# Editing a minibinder against a DNA-deoxyinosine glycosylase

The chemical problem at this site is gripping a surface made mostly of loops, where positive charges, serine hydroxyls and backbone groups sit among a few hydrophobic side chains. The target is a DNA-deoxyinosine glycosylase from Bacillota, and the binder is a helical protein of 88 residues. All structures and binding outcomes here are computed predictions, with nothing measured in an assay.

Target: MKDVFGLKYGLPPVYSPECRVLILGSFPSVLSRGNFYYGNPRNRFWHMLGEIYGESVPADKEGRARFLLARKIALWDMVKECEIAGSSDSDLKNLTRENINDIPSLISGGAVEKILCNGGKSYSLYKKYFAGVISLPYFLMPSTSPANFAFDADKWRRALPDK

Starting binder: MKEELLKKIKEVLKEKIEGLLEGDYYDDDSKKSFVKAIEKIGDAEYVKEILELAKKLEKKNLNKNAREFLEELIKETEKILEKIEKNQ

In silico complex, binder last:
Amino acid sequence: MKDVFGLKYGLPPVYSPECRVLILGSFPSVLSRGNFYYGNPRNRFWHMLGEIYGESVPADKEGRARFLLARKIALWDMVKECEIAGSSDSDLKNLTRENINDIPSLISGGAVEKILCNGGKSYSLYKKYFAGVISLPYFLMPSTSPANFAFDADKWRRALPDK
Amino acid sequence: MKEELLKKIKEVLKEKIEGLLEGDYYDDDSKKSFVKAIEKIGDAEYVKEILELAKKLEKKNLNKNAREFLEELIKETEKILEKIEKNQ
């Protein structure tokens, strides 16, 4: 039987220097870690992008990455690694700097002009570690998680680059 | 509609527990979101259906994260049900 606990690692970023917007989640789910960002079919992220841009988003990893980059959208998560031990209600609560992705290095020298935090955990981590050192505007976005029962894409539509 | 929200809550709860069993991390934001949605239901019989599902899931072979999530959700759902029944 596989050990599903222990130290787990996030995904590499989707990025090019031409990206204008960086979207940050907190840490990828199990379905994402075995595949690609927002891999749970019930997560609204890919469907939402298709609706906003009026195009079907490919289902494969490479197609999704091309879709994002063509629209100058970069994608990463705040957490580089975390211990999933089942010890408390805050696996992502006792993080240290060593557990956090190097957002400043990723975007240095590029065209990113704003940060969109997908959900409250991403937003609070970004505020804690980077609001004092990155001068870009950053925004709390409605989580695309299926657990966000009151989801509305309007804020995303207004924040994402034009077609 | 309350009935459509009820169906979504039940489906997403099952998926959430499956994810925790497969190694998803535990987070307070998901729990808070479930609690808010259950409060919005506001119907004692629908809230009882959610409580029954959560208790059924609790009987499965759970890891620590799934057990903690369900125990806390059941506790909060019972509080919500008590409030509704007091006001009726």

Every edit is on the binder, and "the parent" means the best design so far.

## Phenylalanine in place of Leu21

Leu21, in helix 1, only grazes target Val4. Looking at phenylalanine here, the predicted binding verdict is strongly unfavorable. The mutant has no reliable bound arrangement. The ring may be too bulky, but so faint a contact does not explain the loss.

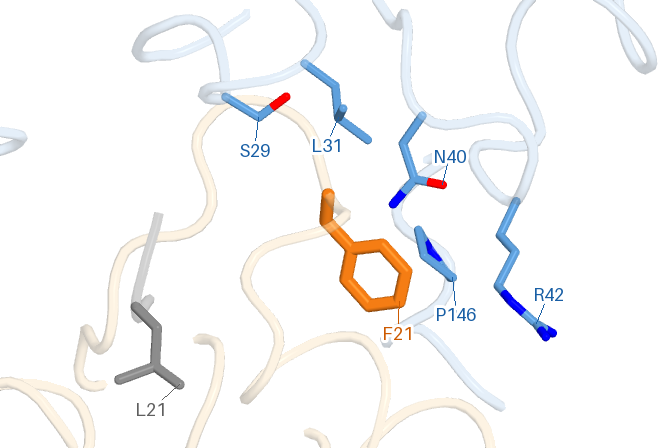
Phenylalanine in place of Leu21, overlaid on the parent's pose, with the old side chain gray, the new one orange, and target residues including Ser29, Leu31 and Asn40 blue. Throughout, dashed lines are the polar contacts of just the one model drawn; some don't hold up in repeat predictions, and the text doesn't count them.

## Glutamine, proline, histidine and methionine in place of Glu15, Asp24, Tyr26 and Phe34

Glu15 in helix 1 hydrogen-bonds to target Asn40 and forms a salt bridge with target Arg42. In the following loop, Asp24 bonds to the target's Val30 backbone and Tyr26 brushes its Ser88 and Asp91. Phe34 in helix 2 rests on target Phe149.

My annotation for this set: predicted to be a far worse binder. No convincing complex emerges. Losing the charge or constraining the loop with proline could each hurt, but the effects cannot be separated.

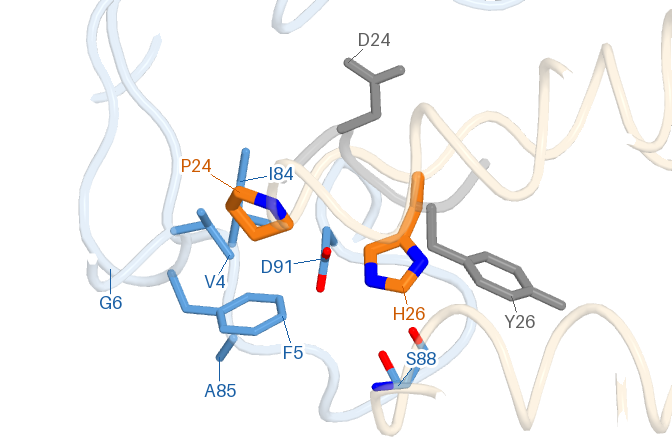
Proline in place of Asp24 and histidine in place of Tyr26, overlaid on the parent's pose near target Phe5, Ile84, Ser88 and Asp91.

## Isoleucine in place of Glu15

This edit alone replaces the partner of target Asn40 and Arg42. Carrying isoleucine, the binder is expected to bind far worse than the parent. Its placement becomes uncertain, probably because a hydrocarbon side chain supplies neither the hydrogen bond nor the salt bridge.

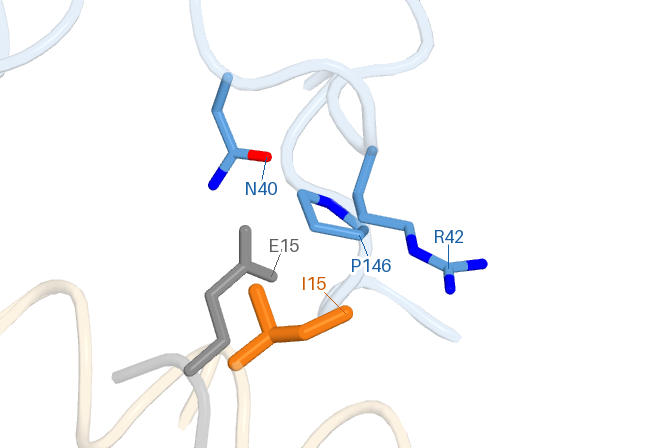
Isoleucine in place of Glu15, with target Asn40, Arg42 and Pro146.

## Glutamate in place of Asp29

Asp29, in helix 2, hydrogen-bonds to the backbone of target Lys121. Glutamate makes predicted binding essentially no different. The longer side chain lies against target Gly119 and bonds to the neighboring Gly120 backbone, apparently an even trade. The parent keeps aspartate.

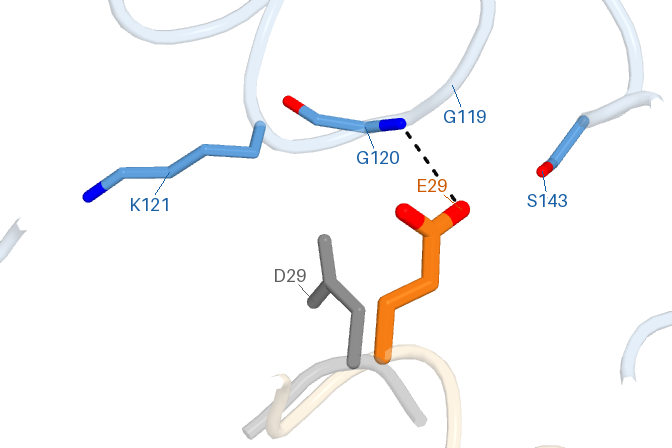
Glutamate in place of Asp29, with target Gly119, Gly120 and Lys121.

## Lysine in place of Glu22

Glu22, in helix 1, makes only glancing contact with target Val4 and Val30. Next to the parent, the lysine mutant is predicted to bind better, and it becomes the new parent.

Lysine touches those residues just as lightly, while binder Ser33 loses its hydrogen bond to the target's Ala147 backbone. The contacts do not explain the gain.

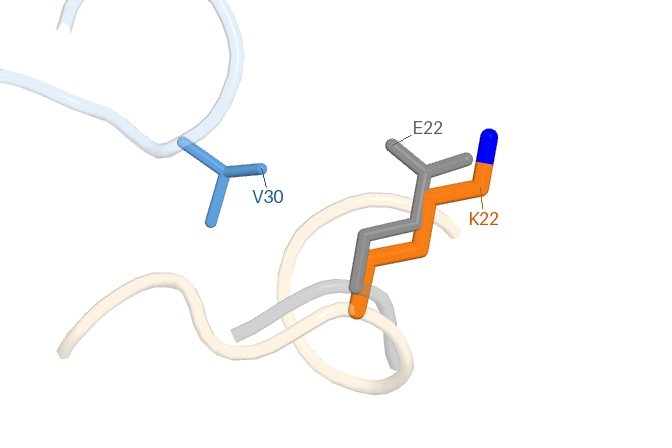
Lysine in place of Glu22, beside target Val30.

## Glutamine, phenylalanine, glycine and tyrosine in place of Glu15, Leu21, Tyr26 and Asn65

Glu15 holds target Asn40 and Arg42, Leu21 skims target Val4, and Tyr26 leans on target Ser88. Asn65, in helix 4, hydrogen-bonds to the target's Asp91 and its backbone from Gly86 to Ser88.

If I had to sum up the prediction in a word, it'd be worse, by a wide margin. The model finds no dependable pose. Phenylalanine at 21 is already costly alone, though any of the others may contribute.

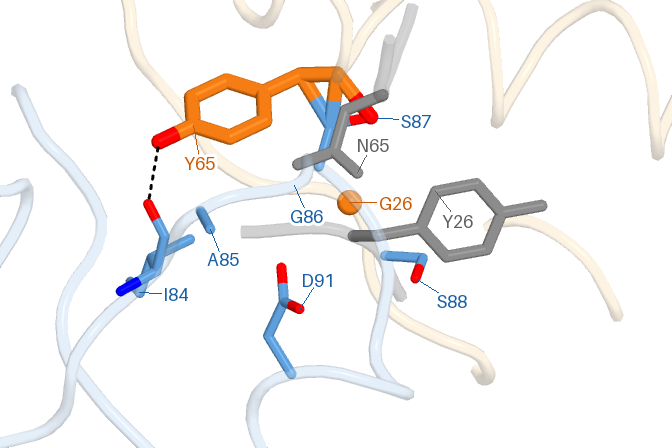
Tyrosine in place of Asn65 and glycine in place of Tyr26, with target Ile84 through Ser88 and Asp91.

## Leucine, histidine, aspartate and glutamine in place of Gly23, Tyr26, Ala37 and Glu68

The loop backbone at Gly23 hydrogen-bonds to target Arg33. Tyr26 and helix 4's Glu68 both contact target Ser88, while Ala37 in helix 2 sits against target Phe149.

Looking at these edits together, the computed verdict is strongly unfavorable. No binding mode is trustworthy. A strained loop or a charge pressed against an aromatic ring are plausible causes, neither isolated here.

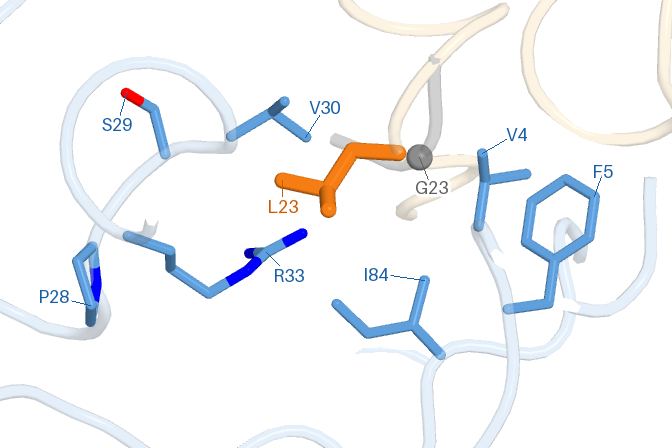
Leucine in place of Gly23, overlaid on the parent's pose near target Pro28, Ser29, Val30 and Arg33.

## Tyrosine in place of Asn65

Here only Asn65 changes, the partner of target Gly86 to Ser88 and Asp91. My annotation: probably a far worse binder, going by the prediction.

Tyrosine still bonds to target Asp91, and it reaches the target's Phe5 and Ala85 backbone. However, the bonds along target Gly86 to Ser88 disappear, as does binder Tyr25's bond to the target's Phe27 backbone. Added packing seems a poor substitute for a compact amide matched to this loop.

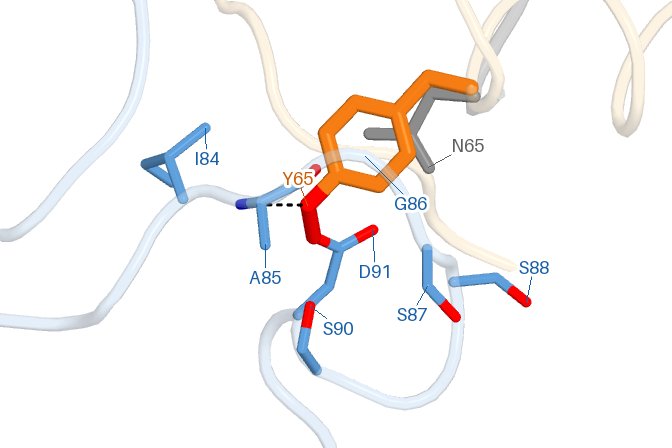
Tyrosine in place of Asn65, with target Ala85, Gly86, Ser87, Ser88 and Asp91.

## Aspartate in place of Ser30

Ser30, in helix 2, scarcely reaches target Ala147. Carrying aspartate, the binder is predicted to bind better than the parent, so the edit stays.

Asp30 hydrogen-bonds to target Ser145 and settles against target Ala147. Binder Phe34 also reaches that alanine, and binder Asp29 gains a bond to the target's Gly120 backbone. A carboxylate is a good acceptor for a serine hydroxyl, which may seat the helix more snugly.

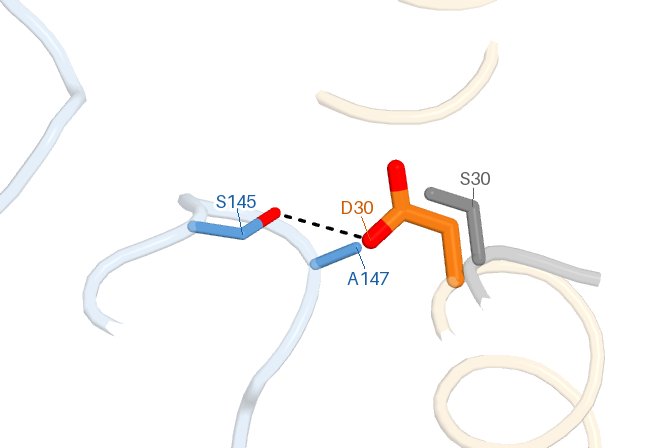
Aspartate in place of Ser30, with target Ser145 and Ala147.

## Glutamate in place of Lys8

Lys8, in helix 1, lies against target Phe149. Glutamate makes modelled binding stronger and is carried forward. It keeps the ring contact and adds a salt bridge to target Arg44. The likely benefit is that like charges give way to an attractive pair.

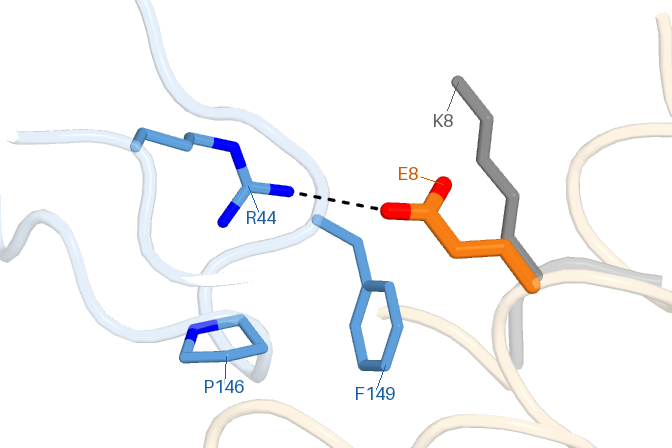
Glutamate in place of Lys8, with target Arg44, Pro146 and Phe149.

## Alanine, glycine, serine and valine in place of Ser33, Ala37, Asn63 and Ile84

In helix 2, Ser33 contacts target Ala147 and Ala37 contacts target Phe149. Loop residue Asn63 meets target Phe5, while the binder's own Ile84, in helix 4, has no lasting target contact. Next to the parent, this mutant is expected to bind better, and all four edits are kept.

Ala33 and Ser63 retain their partners, Gly37 largely lets go of its own, and Val84 remains off the interface. Binder Tyr25 gains contact with target Ile84 and a bond to the target's Phe27 backbone, and the backbone of binder Tyr26 bonds to target Asp91. Smaller side chains may let that loop settle, but no single edit can take the credit.

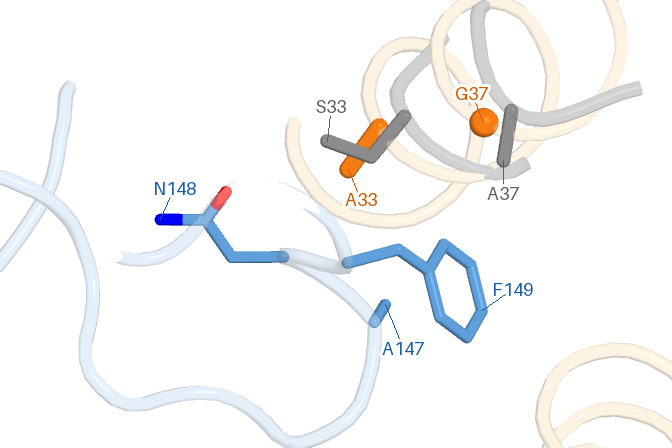
Alanine in place of Ser33 and glycine in place of Ala37, with target Ala147, Asn148 and Phe149.

## Aspartate in place of Glu11

Glu11, in helix 1, forms a salt bridge with target Arg42 in the starting design but only brushes it in this parent. In a word, the predicted effect of aspartate is neutral. It makes the same marginal contact, so shortening presumably costs little. The parent stands.

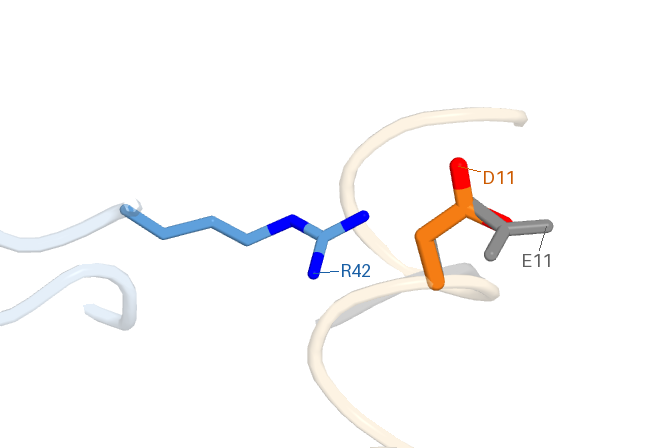
Aspartate in place of Glu11, beside target Arg42.

## Aspartate in place of Ser63

Ser63 rests on target Phe5. Looking at aspartate here, the predicted verdict is unfavorable. That contact vanishes, along with binder Asp28's salt bridge to target Lys93 and the packing of binder Tyr25 and Glu68 against target Ile84 and Ser88, respectively. Uncharged asparagine and serine both sit against the ring, which suggests the carboxylate prefers water.

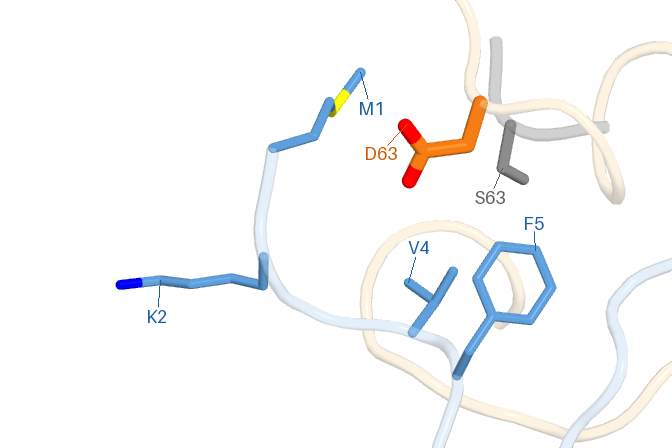
Aspartate in place of Ser63, with target Met1, Lys2, Val4 and Phe5.

## Tyrosine, lysine, tyrosine and glutamine in place of Val12, Tyr25, Asp28 and Asp29

Val12 in helix 1 fits against target Pro146 and Phe149, and Tyr25 nestles among target Phe27, Ile84, Asp91 and Leu92. In helix 2, Asp28 pairs with target Lys93 and Asp29 with the target's Lys121 backbone.

My annotation for this combination: expected to be a far worse binder. It cannot be placed with confidence. I suspect the loss of Tyr25's ring, though crowding at 12 or removing the acids could also be responsible.

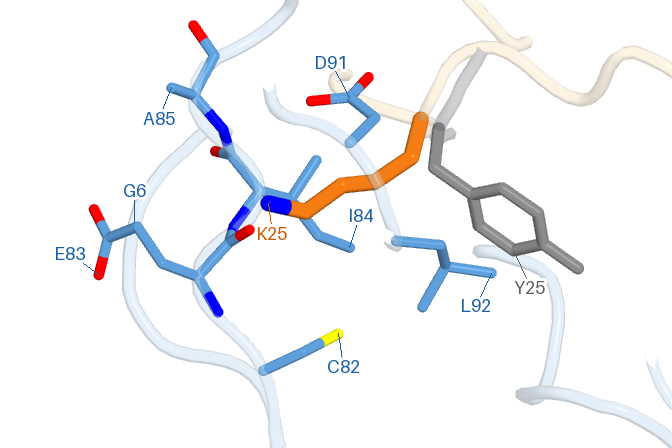
Lysine in place of Tyr25, overlaid on the parent's pose near target Ile84, Asp91 and Leu92.

## Leucine in place of Glu8

Glu8 pairs with target Arg44 and touches target Phe149. Carrying leucine, the binder is predicted to bind much like the parent, which keeps glutamate.

Leucine loses the salt bridge but holds the ring contact. Hydrophobic packing may compensate, or much of glutamate's advantage may come simply from removing lysine's positive charge.

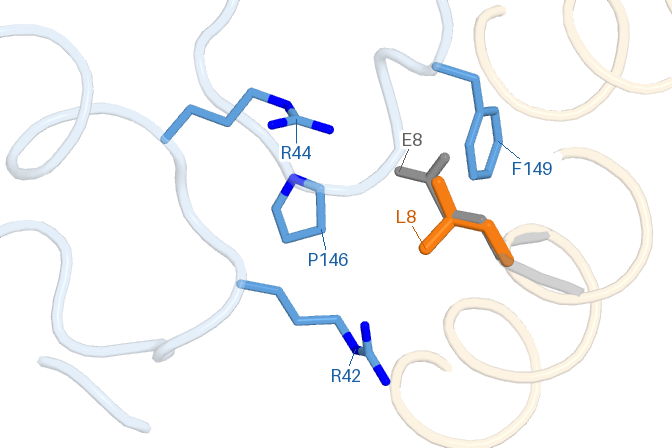
Leucine in place of Glu8, with target Arg42, Arg44, Pro146 and Phe149.

## Lysine in place of Gly23

Gly23 bonds through its backbone to target Arg33. Lysine makes computed binding far weaker, leaving no credible pose. The loop may need glycine's small size or backbone freedom, which would also fit the combined mutant with leucine here. Repulsion from the arginine could add to the cost.

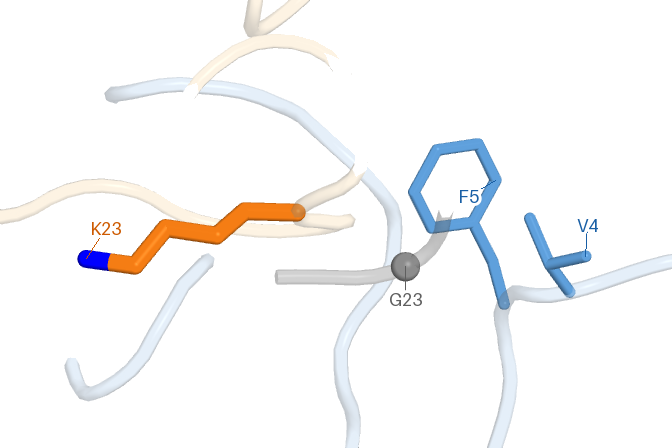
Lysine in place of Gly23, overlaid on the parent's pose near target Val4 and Phe5.

## The resulting design and what this target wants

The best design carries glutamate in place of Lys8, lysine in place of Glu22 and aspartate in place of Ser30, plus the jointly introduced Ala33, Gly37, Ser63 and Val84. It is predicted to bind far better than the start, with a confidently modelled interface.

Final binder: MKEELLKEIKEVLKEKIEGLLKGDYYDDDDKKAFVKGIEKIGDAEYVKEILELAKKLEKKNLSKNAREFLEELIKETEKILEKVEKNQ

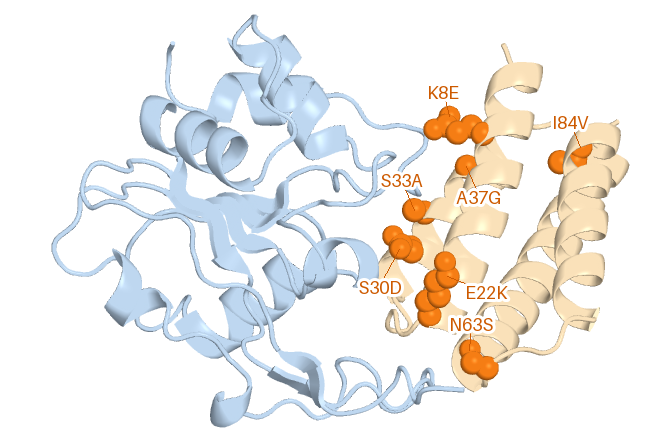
The final complex, with the target pale blue, the binder pale orange and side chains that differ from the start as orange spheres.

The predictions favor a hydrophobic cradle for target Phe149, built from binder Leu5, Ile9, Val12 and Phe34, and an aromatic Tyr25 against target Phe27, Ile84 and Leu92. Around these they favor well-placed acids: binder Glu15 for target Asn40 and Arg42, Asp28 for target Lys93, and Asp30 for target Ser145. Binder Gly23 and Asp24 hold target Arg33 and Val30, while binder Asn65 and Glu68 supply hydrogen bonds along target Gly86 to Ser88.

On the binder, they tolerate either acid at 11 and 29, and glutamate or leucine at 8. They argue against an aromatic ring at 21 or 65, a hydrocarbon at 15, a long side chain at 23 and a negative charge at 63.